# Tuning a minibinder against an ascorbate-specific PTS EIIB component

The target is the EIIB component of an ascorbate-specific phosphotransferase system (PTS) from the Terrabacteria group, possibly just one domain of the protein. The binder is an 86-residue helical miniprotein.

Target sequence: MKQIKPKLKVLTVCGVGMGSSLILKMTVEDALREAKIDAIVEHSDLSSVKSMSPDIIVAQSMHATEVVGYAPVVISITNFLDKEFVKQEALRLLKEQGWISD

Starting binder: SRPRIFRRLMRALRRVIREGNAHKRQGGRDNEAFAQALDDFHDLLVEGRRQGIDERHQRMLEREAVQLPPDRRNLVRRMIRHILNQ

Modelled complex:
Amino acid sequence: MKQIKPKLKVLTVCGVGMGSSLILKMTVEDALREAKIDAIVEHSDLSSVKSMSPDIIVAQSMHATEVVGYAPVVISITNFLDKEFVKQEALRLLKEQGWISD
Amino acid sequence: SRPRIFRRLMRALRRVIREGNAHKRQGGRDNEAFAQALDDFHDLLVEGRRQGIDERHQRMLEREAVQLPPDRRNLVRRMIRHILNQ
Repeated sequence: MKQIKPKLKVLTVCGVGMGSSLILKMTVEDALREAKIDAIVEHSDLSSVKSMSPDIIVAQSMHATEVVGYAPVVISITNFLDKEFVKQEALRLLKEQGWISD
Repeated sequence: SRPRIFRRLMRALRRVIREGNAHKRQGGRDNEAFAQALDDFHDLLVEGRRQGIDERHQRMLEREAVQLPPDRRNLVRRMIRHILNQ
């Protein structure tokens, strides 16, 4: 795999509070590291996410429609612990975006 | 006080353990009980750091977290370290 756009900015949109948000951030960090994707992952609330100009948003499904168009890549999740799902969707969508290649 | 905050931390962690095991049995589908337990525990960790919870207490919390399934255990132990390591 070759990464064409380096140092991707990833924002997670999740959770009622900071504990669950930190867990989602860690899940996404682990998934991207396992996929060998160079990225910086941070938590964001809905009101801030657009102004931060992220490359990737990872959002719980209840928020995913609210962030459509706020980043070129949006990953919708229903299990904030599902590292494998995040990994597979990131690889698929980043390839579609032309930011990684086989 | 440190003894009081540590007792509260241990109780909150035991709720995380209970809900984390229940969450695994449910196939990982999200529910508010596990998320709320994590949020409550996180907030107490922040307060515990402010009150001077030390490395001995941190190790006790990490040891208690071993009762979680491995994937949840790893994430919760990382949360403990992230917040308490100074």

The site centers on the target's glycine-rich loop and the start of the following helix, V16 through S20. That helix continues with L22, I23, M26 and D30, while Q60 and a loop carrying T78, N79, F80 and L81 lie alongside.

All structures and binding effects here come from computation, not measurement. Each mutant is compared with the parent sequence, meaning the best design up to that point.

## Mutant 1: D39Y

Binder D39, in helix 2, hydrogen bonds to the backbone of target G17, G19 and S20, and to the S20 side chain. Owing to D39Y, the predicted complex weakens greatly.

The tyrosine lies against target G19, S20 and I23 without those bonds, and the pose shifts. Backbone NH groups at the start of a helix suit a small anion, so a bulky neutral ring is probably a poor replacement.

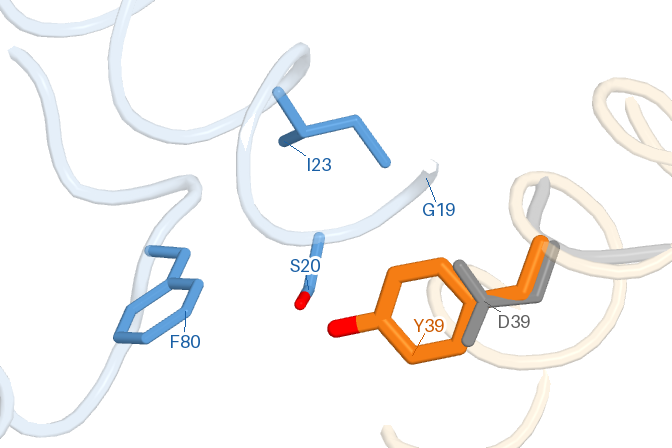
D39Y near target G19, S20, I23 and F80, with the old binder laid onto the new pose, the old side chain gray, the new one orange and target residues blue. The close-ups each come from a single predicted structure, whose polar contacts are dashed; some don't hold up in repeat predictions, and the text doesn't count them.

## Mutant 2: A35R and R78N

Binder A35 only grazes target S20, while binder R78, in helix 4, contacts target M26 and forms a salt bridge with target D30. The pair makes predicted binding weaker.

R35 reaches target S20 and F80, and N78 keeps M26 but loses the salt bridge. That loss is a plausible cause, though the two substitutions cannot be separated here.

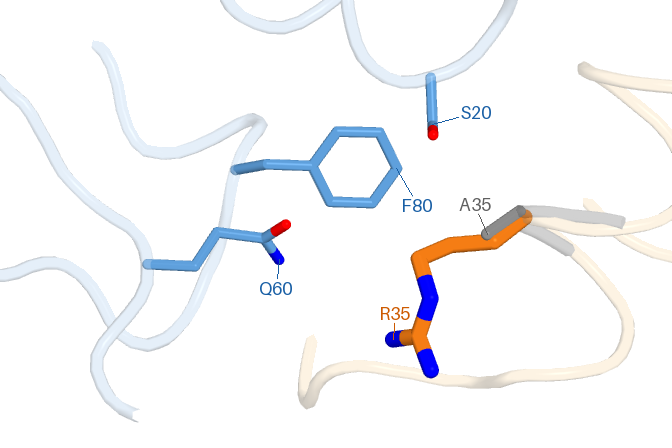
A35R with target S20, Q60 and F80.

## Mutant 3: F34Y

Binder F34, in helix 2, rests against target F80. Under F34Y, the predicted affinity hardly moves.

Tyrosine keeps the aromatic contact, and its hydroxyl apparently adds nothing useful. The parent sequence stays.

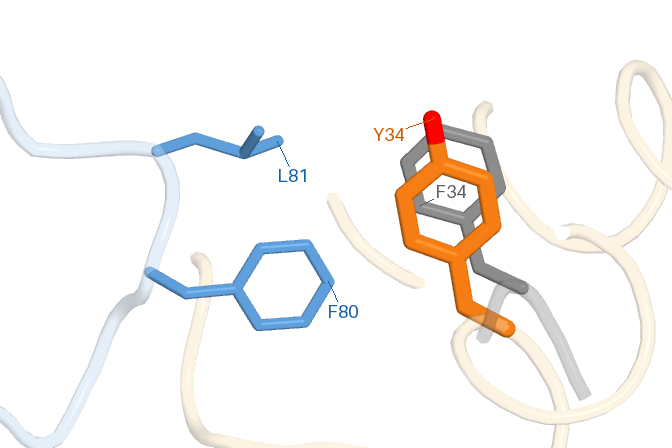
F34Y beside target F80 and L81.

## Mutant 4: A35I and D39E

These substitutions replace binder A35, at the fringe of target S20, and D39, bonded to the glycine-rich loop. Owing to the pair, the modelled complex weakens sharply.

I35 still only brushes S20, and E39 retains the hydrogen bonds. Farther away, binder H23 and G28 lose target L81 and N79, respectively. The longer acid may displace the binder, but this mutant cannot assign blame.

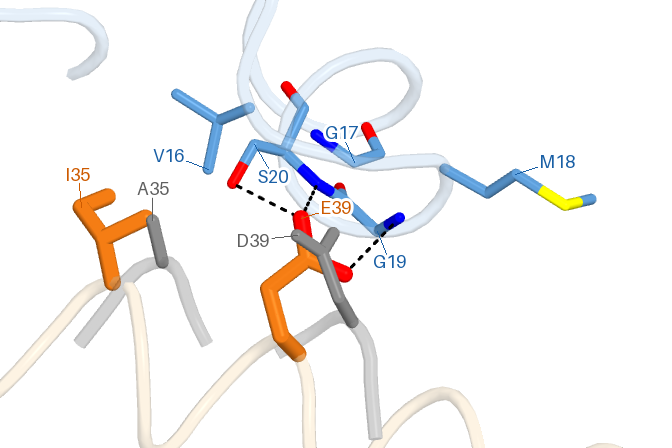
D39E and A35I with target residues V16 through S20.

## Mutant 5: L38M and D39N

Binder L38 sits against target I23 and F80, next to the loop-binding D39. Substituting both makes predicted binding much weaker.

M38 keeps I23 but loses F80. N39 bonds to the backbone of target G19 and S20, but no longer to G17 or the S20 side chain. Losing the charge probably hurts, and the methionine may contribute.

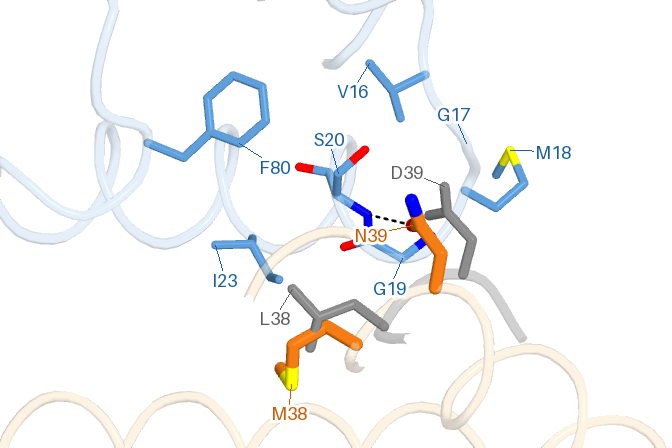
D39N and L38M with target V16 through S20, I23 and F80.

## Mutant 6: D39A

This substitution trims binder D39, with its bonds to target G17, G19 and S20, to a methyl group. Under D39A, the computed affinity moves far downward.

Alanine only skims target G17 and G19. Since it adds no bulk, the missing carboxylate is the likely explanation.

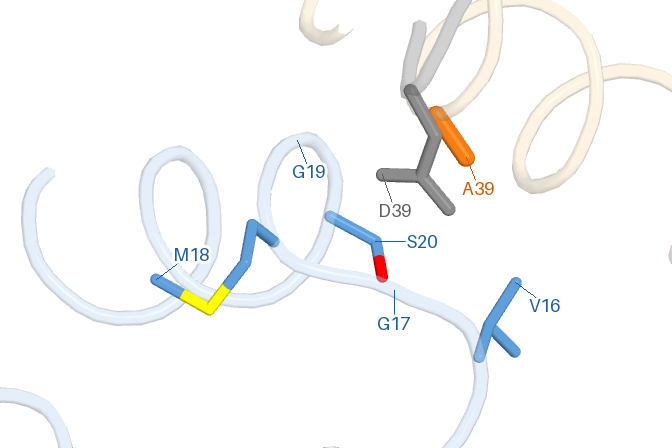
D39A facing target V16 through S20.

## Mutant 7: D30E

Binder D30, in a loop, hydrogen bonds to target Q60 and the F80 backbone, and touches T78, N79 and F80. With D30E, the predicted complex holds about as before.

E30 bonds to target S61 instead and makes a backbone hydrogen bond with T78. This edge seems to accept alternative polar arrangements. The substitution is not kept.

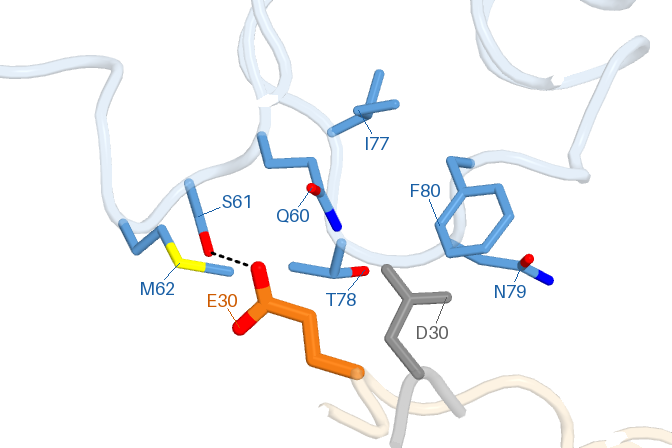
D30E near target Q60, S61, T78, N79 and F80.

## Mutant 8: R72Y

Binder R72, in helix 4, leans on target L81. R72Y makes predicted binding stronger and is carried into the parent sequence.

Tyrosine also contacts L81, and a ring plausibly covers a leucine better than a charged side chain does. The surroundings adjust too: binder F34 reaches L81, and binder N31 meets target F80 and bonds to the T78 backbone. Meanwhile binder H23 loses L81, and binder G28 and D30 lose their interactions with target N79. The gain may partly reflect this rearrangement.

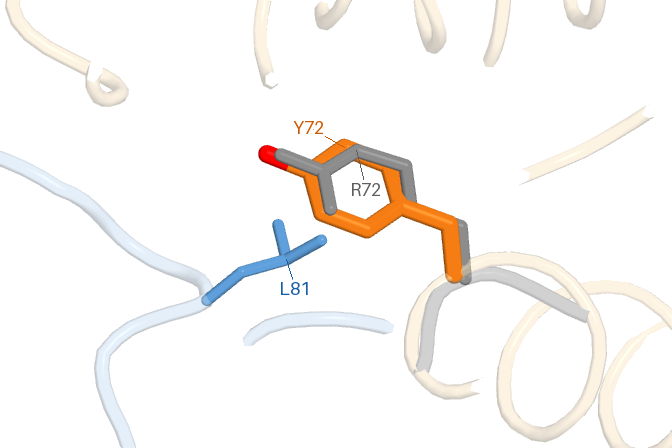
R72Y beside target L81.

## Mutant 9: G28H and L38E

In the new parent sequence, binder G28 lightly touches target T78 and N79, and L38 contacts target S20, I23 and F80. Under these substitutions, the predicted affinity drops steeply.

No reliable pose emerges, so new contacts cannot be read. Burying an acid against I23 and F80 should be costly, but replacing a loop glycine could also matter.

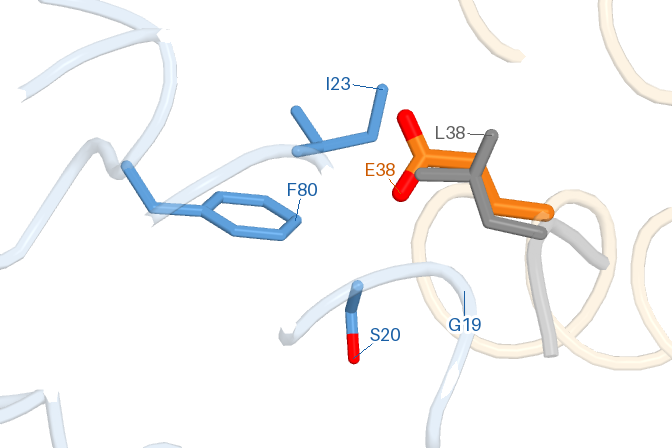
L38E with target G19, S20, I23 and F80.

## Mutant 10: R78Y

Binder R78 lies along target M26 and pairs with target D30. Owing to R78Y, the modelled complex weakens greatly.

Tyrosine preserves the M26 contact but cannot form the salt bridge. Together with mutant 2, this suggests that the positive charge matters here.

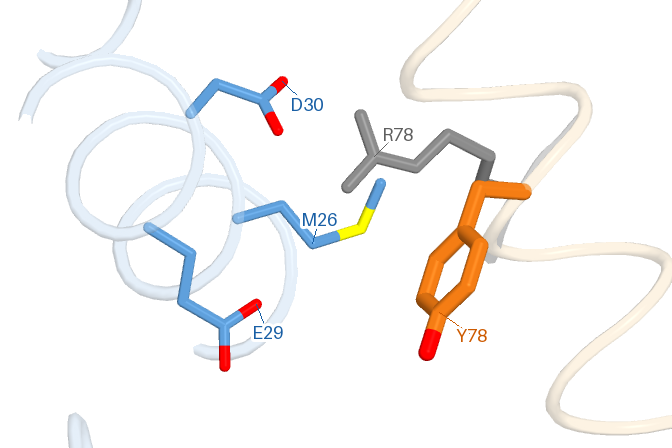
R78Y near target M26, E29 and D30.

## Mutant 11: D71L

Binder D71, in helix 4, has no persistent contact with the target. D71L makes predicted binding essentially no different.

The leucine just brushes target L81, probably burying too little surface to help. It is not kept.

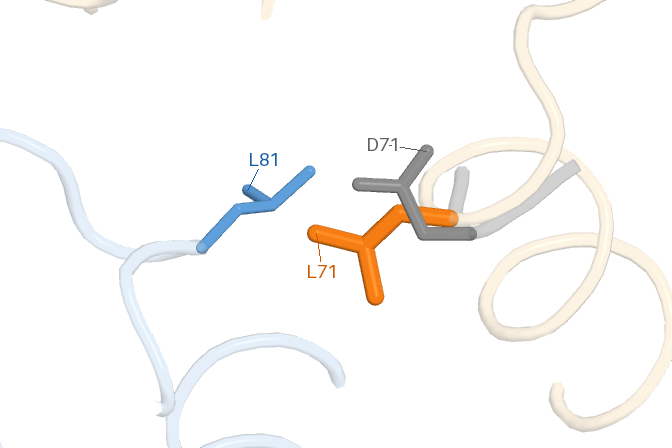
D71L near target L81.

## Mutant 12: L38Y

Binder L38 nestles among target S20, I23 and F80. Under L38Y, the computed affinity moves downward.

Tyrosine keeps I23 and F80 but loses S20. Binder N31 gives up target T78 and F80, while binder G28 and D30 pick up hydrogen bonds nearby. The larger ring likely fits this space less well than leucine.

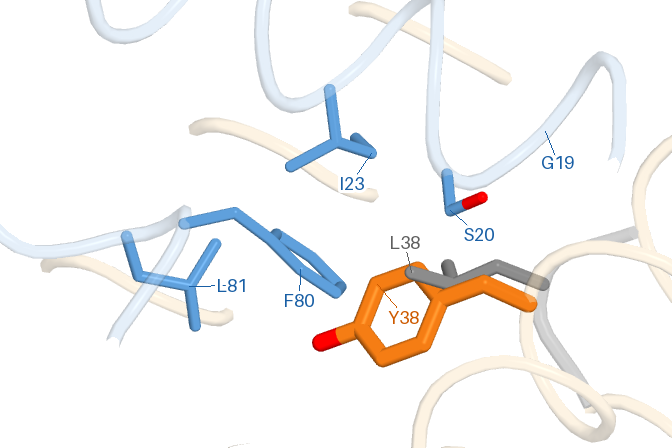
L38Y with target G19, S20, I23, F80 and L81.

## Mutant 13: L75E and H82L

In helix 4, binder L75 contacts target I23, M26 and L81, and H82 contacts target L22. Owing to the two substitutions, the predicted complex weakens markedly.

E75 keeps its neighbors but puts a negative charge on a hydrophobic patch, close to the like charge of target D30. L82 leaves L22 and only grazes M26. The acid looks the likelier culprit, though neither change is tested alone.

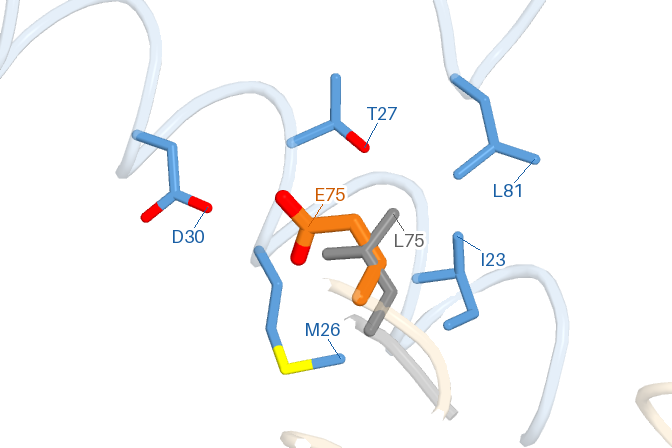
L75E among target I23, M26, T27, D30 and L81.

## Mutant 14: R29E

Binder R29, in a loop, makes only glancing contact with target T78. R29E makes no real difference to predicted binding.

E29 is equally peripheral, which probably explains why reversing the charge matters so little. The parent sequence stays.

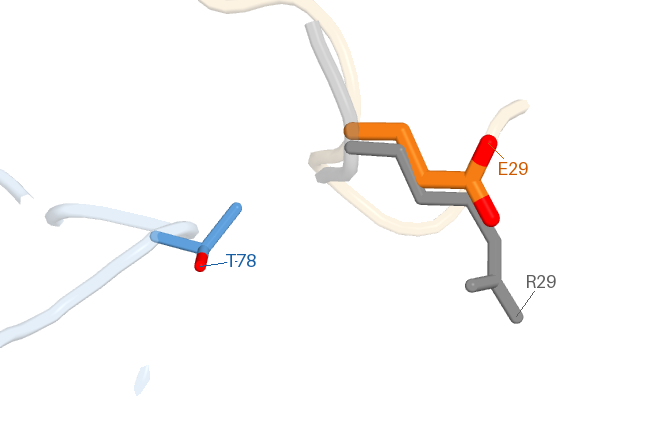
R29E near target T78.

## Mutant 15: D39H

This substitution puts an imidazole where binder D39 bonds to target G17, G19 and S20. Under D39H, the predicted affinity moves far downward.

Histidine only skirts target G17, M18 and G19, and the hydrogen bonds disappear. Being polar is apparently not enough for this loop.

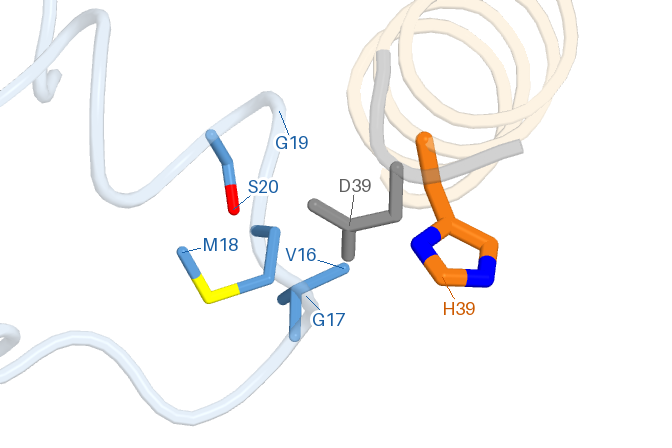
D39H facing target V16 through S20.

## Mutant 16: H82Q

Binder H82 rests on target L22. With H82Q, the modelled complex stays about as stable as before.

Glutamine keeps that contact, so the ring seems dispensable. With no clear gain, H82 is retained.

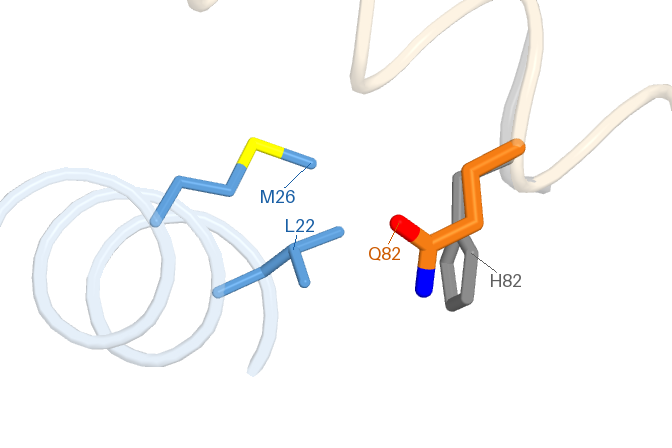
H82Q beside target L22 and M26.

## Mutant 17: R29Q and D39G

Binder R29 brushes target T78, while D39 holds the glycine-rich loop. Changing both makes predicted binding much weaker.

Q29 has no lasting contact, and G39 merely grazes target G19. Since position 29 tolerates even a charge reversal, losing the aspartate is the probable cause.

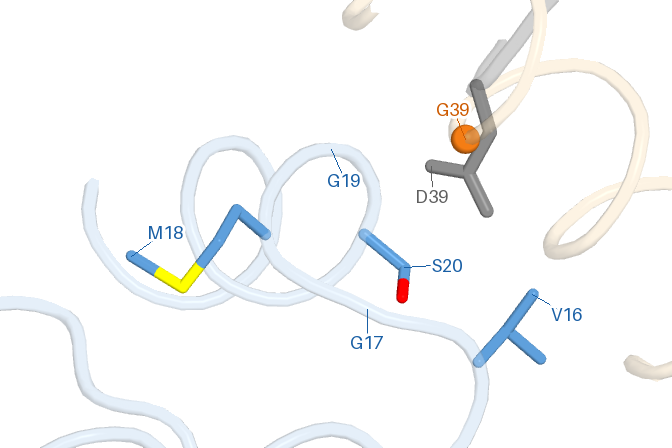
D39G with target V16 through S20.

## Mutant 18: D39E

Binder D39, bonded to target G17, G19 and S20, is lengthened by a methylene with no other change. Under D39E, the computed affinity falls sharply.

E39 still bonds to the loop, now through the backbone of target M18, G19 and S20 and the S20 side chain. However, binder N31 and F34 both lose target F80, and N31 loses its bond to target T78. The extra length probably satisfies the loop at the expense of the neighboring fit, which would also account for mutant 4.

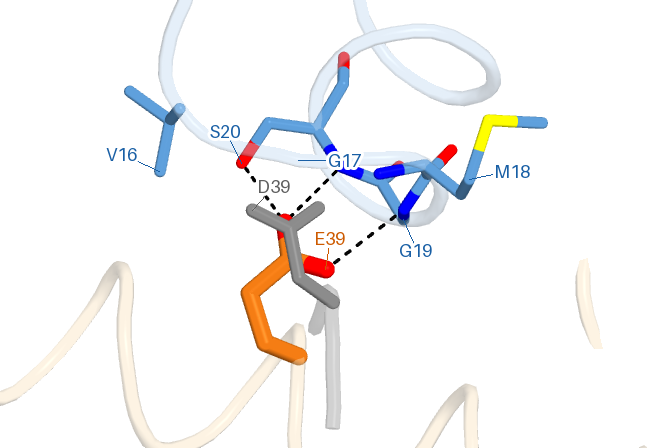
D39E facing target V16 through S20.

## Mutant 19: A35M and Q58E

Binder A35 sits at the margin of target V16, S20 and F80, while Q58, in helix 3, has no regular target contact. Owing to this pair, the predicted complex strengthens, and both substitutions are kept.

M35 settles against target V16, S20, Q60 and F80, while E58 stays out of contact. Binder H23 regains target L81 as binder L75 loses it. A long, flexible, uncharged side chain plausibly fills space that alanine leaves open, but no mutant isolates it from Q58E.

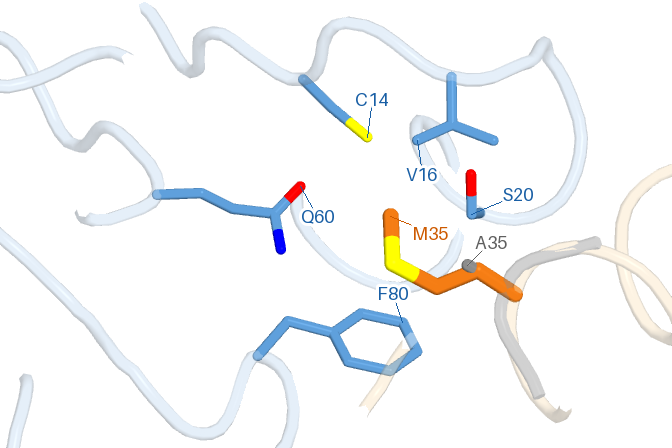
A35M among target C14, V16, S20, Q60 and F80.

## The final design and what the target wants

The best design carries A35M, Q58E and R72Y. It has a confidently modelled interface and is predicted to bind far better than the starting binder.

Final binder: SRPRIFRRLMRALRRVIREGNAHKRQGGRDNEAFMQALDDFHDLLVEGRRQGIDERHERMLEREAVQLPPDYRNLVRRMIRHILNQ

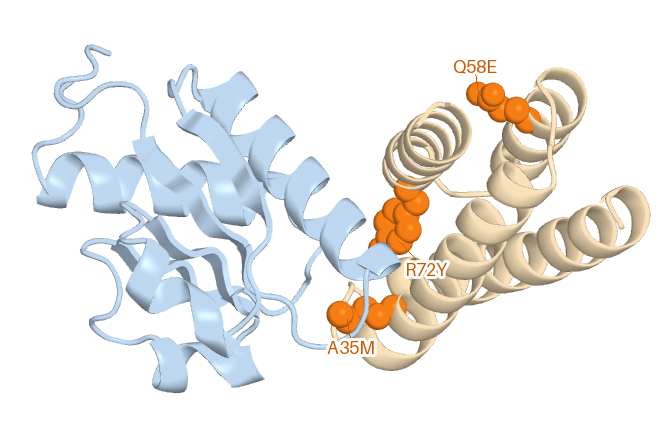
The final complex, with the target pale blue, the binder pale orange and side chains that differ from the start as orange spheres.

The predictions most clearly favor aspartate at binder position 39, facing target G17, G19 and S20. Both charge and length seem to matter, since every mutant replacing it fares far worse, even with glutamate. They also favor arginine at binder position 78, paired with target D30.

Around these polar contacts, the models favor well-fitted hydrophobic side chains. Binder L38, L75 and M79 cover target I23 and its neighbors, while binder F34 meets target F80 and L81. Tyrosine improves on arginine at binder position 72, beside L81. Methionine at binder position 35 looks useful, although it is only tested alongside Q58E. Binder positions 29, 30, 71 and 82 tolerate the single substitutions tried, as does 34 when it stays aromatic.

The predictions argue against replacing binder D39, removing the charge of R78 or putting a bulky ring at position 38. With less certainty, because the evidence comes from double mutants, they also disfavor acids at binder positions 38 and 75, which face the target's hydrophobic patch.